A phenylalanine, set in a helix with two methionines close by, marked this site on the target, an XRE family transcriptional regulator from Mycobacteriaceae. Around it lay more hydrophobic side chains, several acidic and amide groups, and a loop near the N terminus. The binder was a 113-residue nanobody, numbered sequentially rather than by an antibody scheme. All structures and effects on binding described here were calculated, and none was measured.

Target sequence, possibly a single domain: MTTTHAPTHAPADFAPIHPGEILLTEFLEPLGITQYRIAKAIGVPARRINEIVHGKRAITADTALRLSRALGLSDMFWVNMQAQYDADIARDHLAARLDAINNMVPINSGD

Starting nanobody: DVQLVESGGGLVQPGGSLRLSCAASESISRSYILAWYRQGPGEQRELVAVIIGEDNSNYADSVKGRFTISRDNAKNMVYLLMSNLRPEDTAVYYCNRIRRGPWGQGTQVTVSS

In silico complex, binder last:
Amino acid sequence: MTTTHAPTHAPADFAPIHPGEILLTEFLEPLGITQYRIAKAIGVPARRINEIVHGKRAITADTALRLSRALGLSDMFWVNMQAQYDADIARDHLAARLDAINNMVPINSGD
Amino acid sequence: DVQLVESGGGLVQPGGSLRLSCAASESISRSYILAWYRQGPGEQRELVAVIIGEDNSNYADSVKGRFTISRDNAKNMVYLLMSNLRPEDTAVYYCNRIRRGPWGQGTQVTVSS
């Protein structure tokens, strides 16, 4: 079947939420932590935090680990959030091309 | 626009368990990040647990090891399994999408001997 199904992720008006937006609205703002303070605390340029919270920059593994330590979260919190966001965005853009890829692995290979 | 309805609260003795449920009015696979919050009397609403995708979860330190968040996207449900409950867990519990939508009515959990 080559027809598209309903997407398993949000359409344009329900687009995936960038991790930087979560950082801003659920952590920095409620805790009263400025972008400058968090940047200084984790040892990164303030411009990097600004670009992240505006959705213009991905949270790399390096920055993710630093943010998790500063905010009292598990090491993988921001890493996994970014990975899931990237996959959702990529799935939107790749849709039909993904459907065209044939499975190279036999159906009963080592479950 | 997604309506989230919490249920499963009640009165329970210290050390007891409850499972809270959150039913969504439409597919929650679009609501990628789901969370439970709680608000005690005279307190601010606090984030208790969050789930990202199918199985990536994180918890407030005060509940870590005692609460488990999970989701069933086929049923449009989010759950909070609470065990070893303590009086300080008494609160109204809310399910919400991170930063999206209005709050529901919540479900009251009261832990009292």
């Amino acid at each position: 079947m080559t027809t598209t199904h309903a997407p398993t992720h949000a359409p344009a008006d329900f687009a995936p939420i960038h991790p930087g937006e979560i950082l801003l609205t659920e952590f920095l703002e409620p805790l009263g932590i400025t972008q400058y303070r968090i940047a200084k605390a984790i040892g990164v340029p303030a411009r990097r935090i600004n670009e992240i919270v505006h959705g213009k920059r991905a949270i790399t593994a390096d920055t993710a680990l630093r943010l998790s330590r500063a905010l009292g979260l598990s090491d993988m919190f921001w890493v996994n959030m970014q990975a899931q966001y990237d996959a959702d965005i990529a799935r939107d853009h790749l849709a039909a091309r993904l459907d065209a890829i044939n499975n190279m692995v036999p159906i009963n290979s080592g479950d | 626009d997604v309506q989230l309805v919490e249920s499963g609260g009640g009165l329970v003795q210290p050390g007891g368990s409850l499972r809270l449920s959150c039913a969504a009015s439409e597919s929650i696979s679009r609501s990628y990040i789901l969370a439970w919050y709680r608000q005690g009397p005279g307190e601010q609403r606090e984030l208790v647990a969050v789930i990202i995708g199918e199985d990536n979860s994180n918890y407030a330190d005060s509940v870590k090891g005692r609460f488990t968040i999970s989701r069933d996207n086929a049923k449009n449900m989010v759950y909070l399994l609470m065990s070893n409950l303590r009086p300080e867990d008494t609160a109204v519990y809310y399910c919400n999408r991170i930063r999206r939508g209005p709050w529901g009515q919540g479900t009251q959990v009261t832990v009292s001997s």

The starting nanobody set I33, V50, I52 and I98 against the target's hydrophobic patch of I22, F77 and M81, and its framework Y37 hydrogen-bonded to target E26. Each mutant was made from the best design so far and compared with it.

The first mutant changed N to Y at position 58 (CDR2), I to Y at 98 and R to I at 99 (both CDR3), and was predicted to bind worse. The original side chains had lain against target F77, I22/E26 and I17, respectively. The mutant could not be placed reliably, so its contacts were unknown.

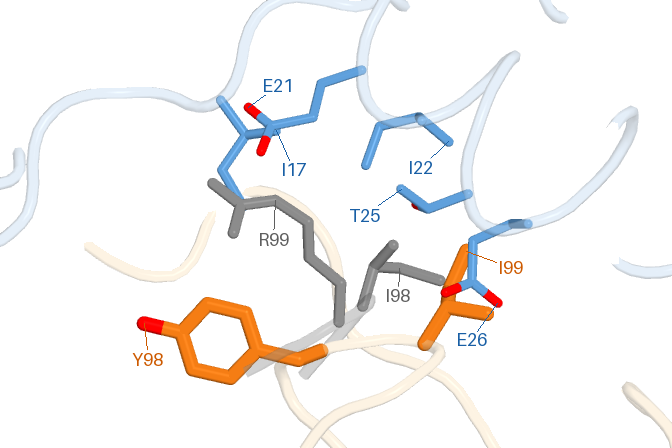
I to Y at 98 and R to I at 99, overlaid on the earlier pose near target I17, I22 and E26, with old side chains gray, new ones orange and the target blue. In every panel, a dashed line is a polar contact in that particular model; the description keeps to bonds found in a majority of the models.

Changing I to N at position 98 and R to H at 99 was expected to reduce affinity. No dependable pose emerged. Asparagine is a poor partner for a hydrocarbon side chain like target I22, which may have contributed.

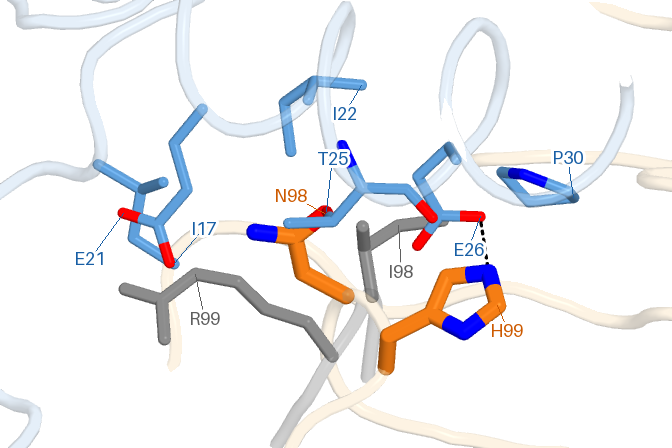
I to N at 98 and R to H at 99, near target I17, I22 and E26.

Y to D at position 32 (CDR1), I to A at 52 (CDR2) and R to K at 99 were together computed to be highly favorable. The nanobody shifted. Position 32 left target Q84 and D88 and only grazed F14, A52 kept Q84 but not M81, and K99 traded packing on I17 for a salt bridge with E21. Binder I33 lost target I22, but framework L47 gained F27 and F77, and V50 gained M81. Shedding bulk may have let the hydrophobic surfaces fit more closely, though no change was tested alone. This became the best design so far.

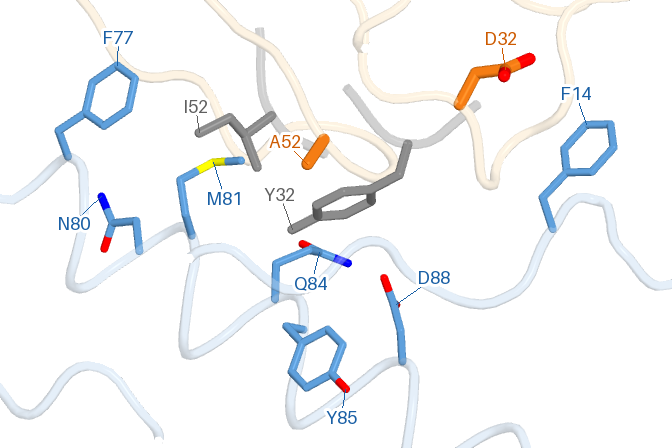
Y to D at 32 and I to A at 52, near target F14, M81, Q84 and D88.

In CDR2, N to F at position 56 with N to H at 58 was predicted to be severely damaging. Both asparagines had hydrogen-bonded to target N80, and N56 also to Q84. The mutant's pose was uncertain, but phenylalanine cannot reproduce such amide pairing.

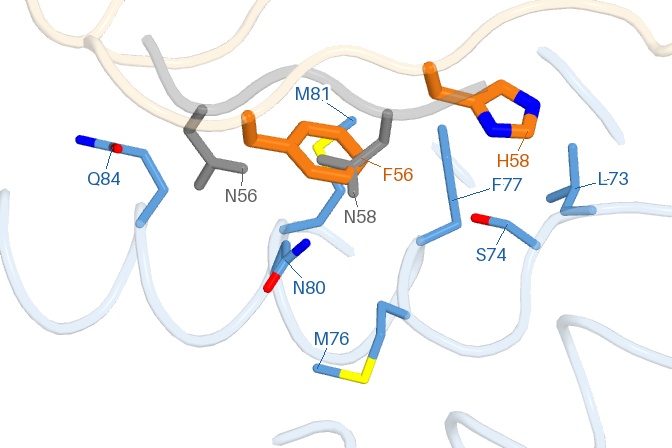
N to F at 56 and N to H at 58, near target F77, N80 and Q84.

A mutant with D to L at position 32, I to V at 33 (CDR1) and Y to E at 59 (CDR2) was predicted to bind much worse. It adopted a different pose. V33 lay on target I22 instead of I17 and M81, neither L32 nor E59 held a lasting contact, and the backbone hydrogen bonds from position 59 to target S74 disappeared.

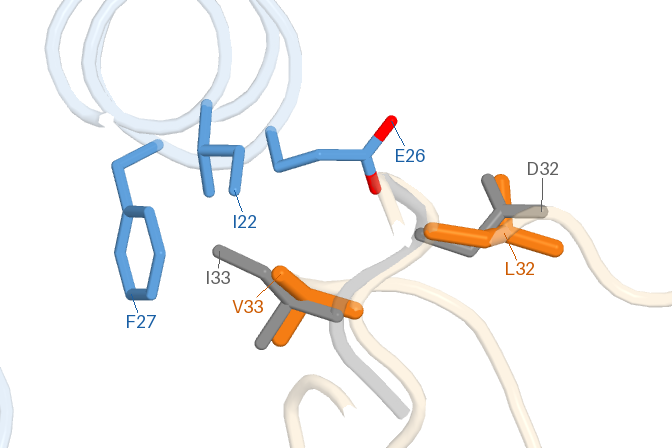
I to V at 33 and D to L at 32, with the old binder overlaid on the new pose near target I22, E26 and F27.

D to H at position 32 with G to F at 53 (CDR2) was computed to be strongly unfavorable. The old residues had only brushed target F14 and Q84, and the mutant had no trustworthy pose. Glycine can take backbone angles that other residues resist, so it may matter even where it touches little.

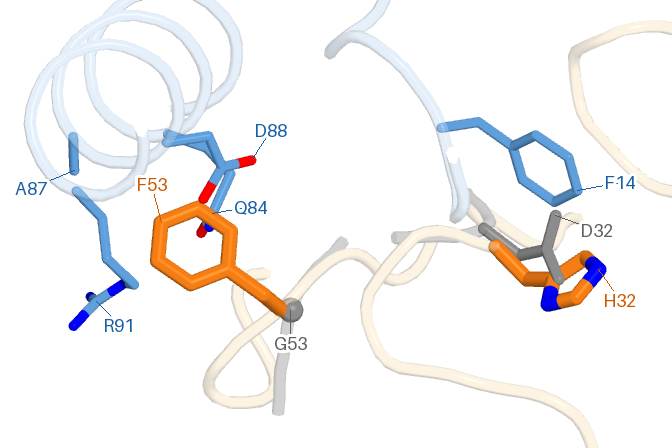
G to F at 53 and D to H at 32, overlaid on the earlier pose near target F14, Q84 and D88.

Three CDR2 changes, A to I at position 52, S to A at 57 and N to D at 58, were expected to reduce affinity sharply. I52 reached target M81 again, position 57 stayed out of contact, and D58 hydrogen-bonded to S74 instead of N80. As the pose moved, binder I33 and V50 lost target M81, and L47 lost F77. New contacts elsewhere apparently did not make up for that packing.

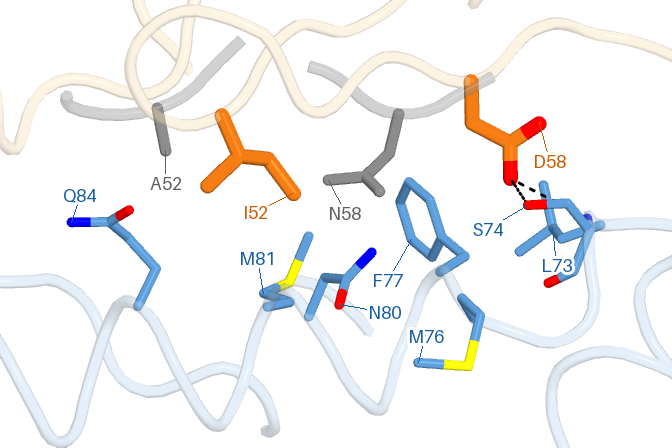
N to D at 58 and A to I at 52, near target S74, F77, N80 and M81.

S to E at position 31 (CDR1), I to V at 33 and Y to R at 59 gave a mutant predicted to bind far worse. It could not be positioned with confidence. S31 had hydrogen-bonded to the backbone of target F14, and a glutamate there might be repelled by nearby D88 and D92.

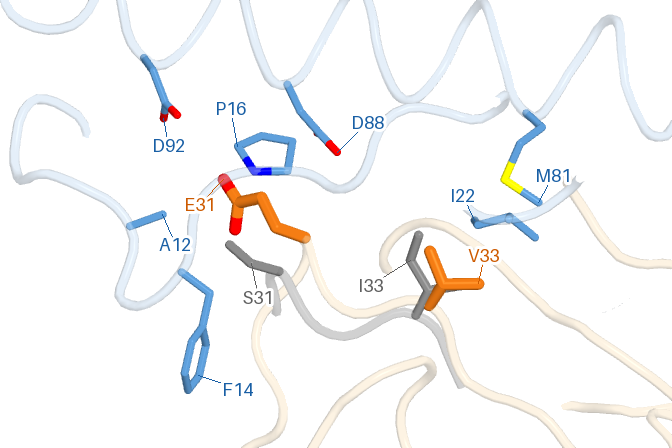
S to E at 31 and I to V at 33, near target F14, M81, D88 and D92.

Combining S to D at position 29 (CDR1), A to T at 52 and G to L at 53 was predicted to be very damaging. D29 still rested on target F14, but T52 only skimmed M81 and Q84, and L53 found no stable partner. Binder N56 lost its packing on target N80 and Q84 and its hydrogen bond to Q84, suggesting that the larger neighbors disturbed CDR2.

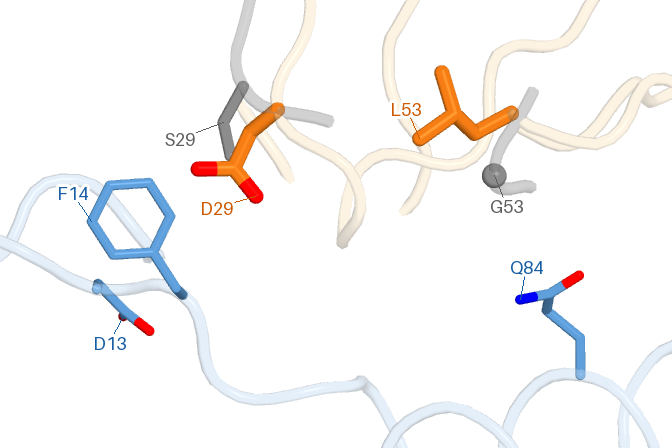
S to D at 29 and G to L at 53, near target D13, F14 and Q84.

S to G at position 29 with G to T at 53 was computed to be highly unfavorable. Glycine removed a side chain that had lain on target F14, and threonine added a branched one near Q84. With no credible pose, the cause remained open.

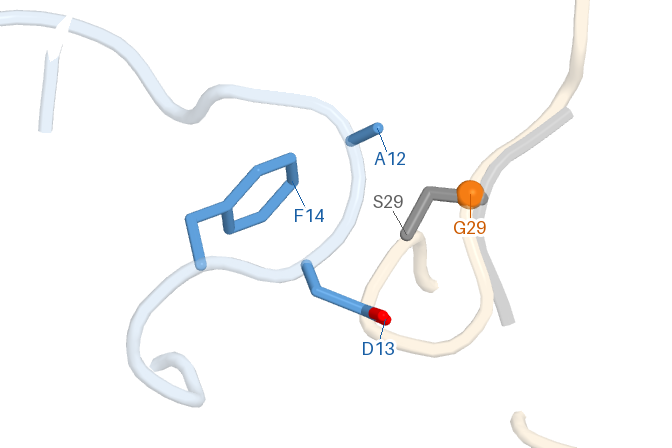
S to G at 29, near target A12, D13 and F14.

A large drop in affinity was expected from A to Y at position 52, G to L at 53 and K to W at 99. The pose was unresolved. Tryptophan could not replace the lysine's salt bridge to target E21, and the other changes added bulk beside Q84.

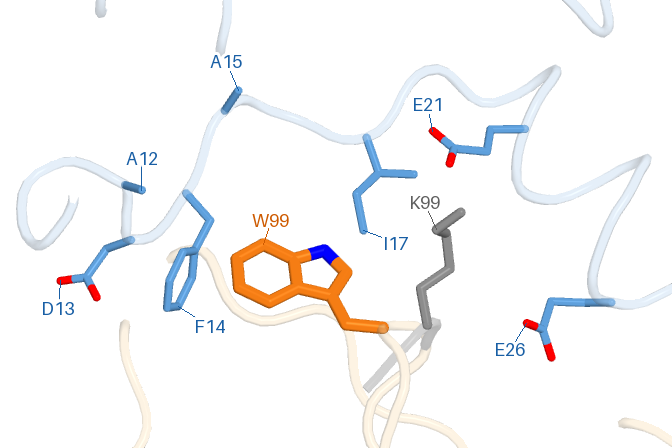
K to W at 99, overlaid on the earlier pose near target I17, E21 and E26.

The mutant carrying S to G at position 29, S to A at 31 and I to V at 98 was predicted to bind much worse. No reliable pose was found. Each change trimmed a contacting side chain: two hydroxyls went from beside target F14, and a carbon from beside I22 and E26.

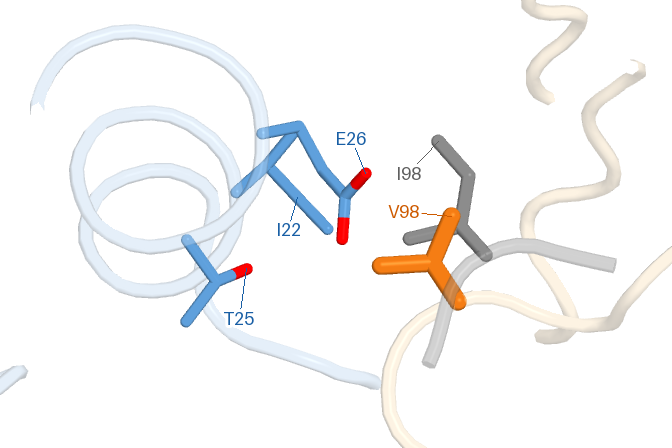
I to V at 98, near target I22, T25 and E26.

In CDR1, S to E at position 29 with I to D at 33 was predicted to be severely damaging. Its placement was uncertain. I33 had sat against target I17 and M81, where burying a carboxylate would probably be costly.

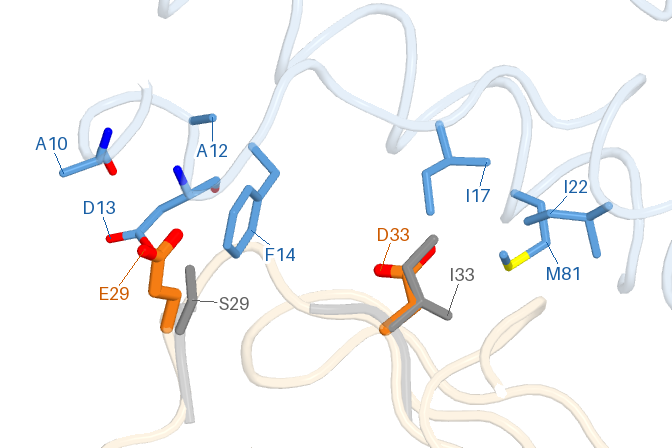
I to D at 33 and S to E at 29, overlaid on the earlier pose near target F14, I17 and M81.

N to G at position 58 with K to R at 99 was computed to be strongly unfavorable. R99 kept the salt bridge to target E21 and added contacts with I17 and T25, but G58 lost the hydrogen bond to N80 and scarcely reached F77. The nanobody shifted, parting its L47 from target F77, V50 from M81 and A52 from Q84. The salt bridge seemed insufficient without that packing.

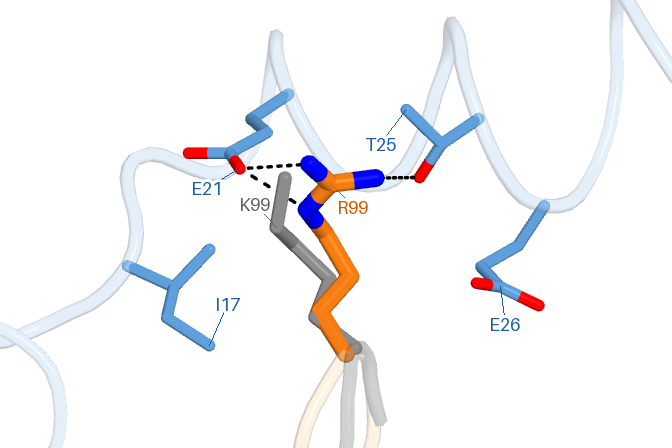
K to R at 99, near target I17, E21 and T25.

Y to L at position 59 with I to K at 98 was expected to reduce affinity greatly. Y59 had bonded to target S74 through its backbone, while I98 had lain on I22 and E26. Although lysine might in principle pair with E26, no convincing pose resulted.

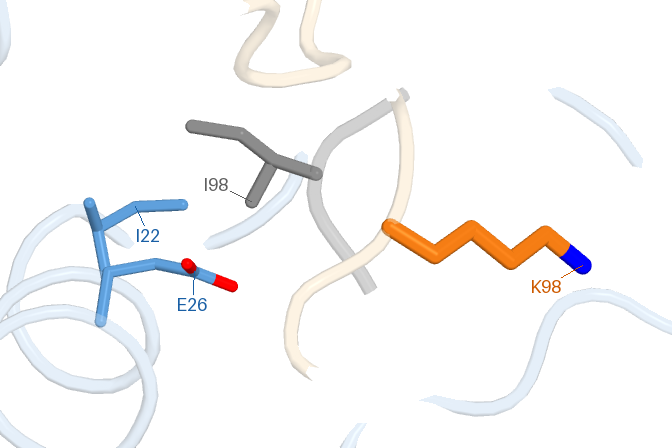
I to K at 98, near target I22 and E26.

With G to M at position 53 and N to D at 58, the nanobody was predicted to bind far worse, and its pose could not be established. Aspartate matches asparagine in shape but lacks its hydrogen-bond donor, which may matter opposite target N80.

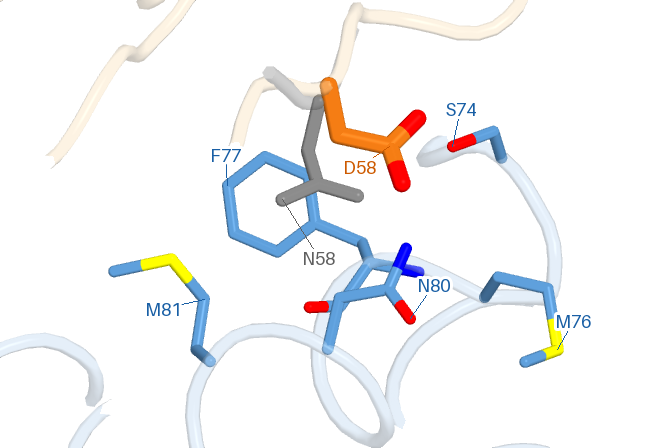
N to D at 58, overlaid on the earlier pose near target F77 and N80.

S to I at position 29, S to G at 31 and V to L at 50 (CDR2) were predicted to be highly damaging. I29 stayed on target F14, but G31 lost the hydrogen bond to its backbone, and L50 kept F77 without M81. In the shifted pose, binder L47 left target F27 and F77. The longer leucine may have fitted this patch less well than valine.

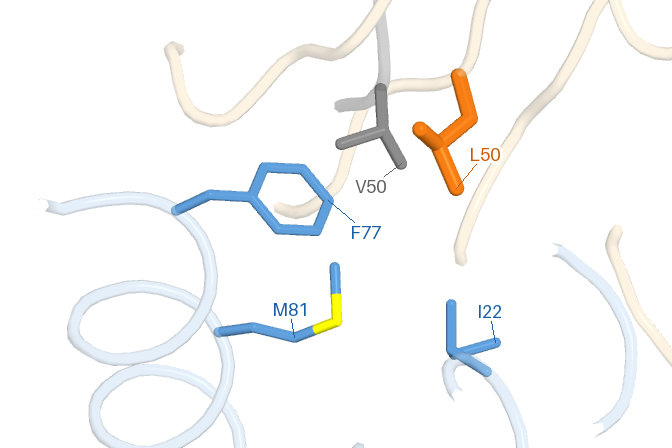
V to L at 50, near target I22, F77 and M81.

S to R at position 31 with S to A at 57 was expected to enhance affinity. R31 preserved the packing on target F14 and the hydrogen bond to its backbone, and added packing on P16 and a salt bridge with D92. Position 57 had no steady contact before or after, and binder N56 lost its packing on target Q84. The arginine's reach and charge were the likelier explanation, though it was not tested alone. Both changes were carried forward.

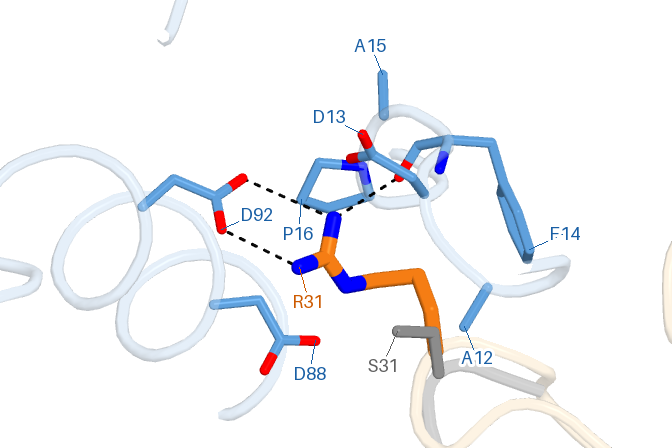
S to R at 31, near target F14, P16 and D92.

N to Q at position 56, Y to V at 59 and R to N at 100 (CDR3) were computed to be very unfavorable. Q56 still bonded to the backbone of target N80 but no longer hydrogen-bonded to Q84, and N100 lost the arginine's contact with F14. V59 kept the backbone bonds to target S74, yet framework D61 and K64 lost their packing on G72 and S74.

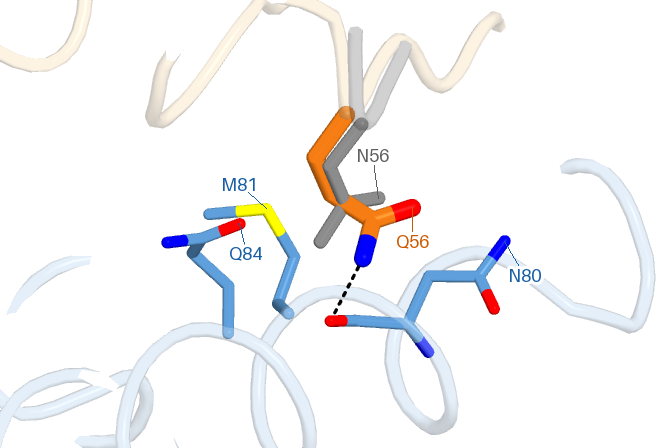
N to Q at 56, near target N80, M81 and Q84.

The best design overall carried S to R at position 31, Y to D at 32, I to A at 52, S to A at 57 and R to K at 99. It had a confidently modelled interface and was predicted to bind far better than the starting nanobody.

Final nanobody: DVQLVESGGGLVQPGGSLRLSCAASESISRRDILAWYRQGPGEQRELVAVIAGEDNANYADSVKGRFTISRDNAKNMVYLLMSNLRPEDTAVYYCNRIKRGPWGQGTQVTVSS

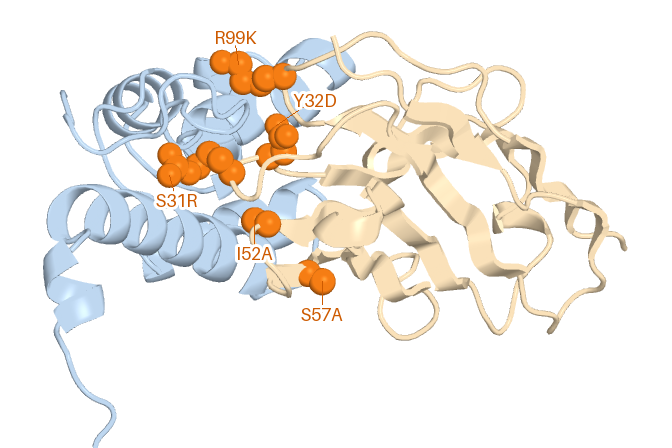
The final complex, with the target pale blue, the binder pale orange and side chains that differ from the start as orange spheres.

The predictions favored a compact hydrophobic center, with binder I33, L47, V50 and A52 covering target I17, F27, F77 and M81, and I98 beside E26. Around it they favored asparagines at 56 and 58 facing target N80 and Q84, and retained hydrogen bonds from Y37 to target E26 and from the backbone of Y59 to S74. At the acidic edges they favored positive side chains, R31 for target D92 and K99 for E21, while binder S29, R31, D32 and R100 gathered around target F14.

Since changes always came in groups, the warnings were tentative. The predictions disfavored mutants that added bulk at 50, 52 or 53, put an acid at 31, 33 or 58, or replaced N56, Y59 or I98. Above all, they disfavored new peripheral contacts that came at the cost of packing on target F77 and M81.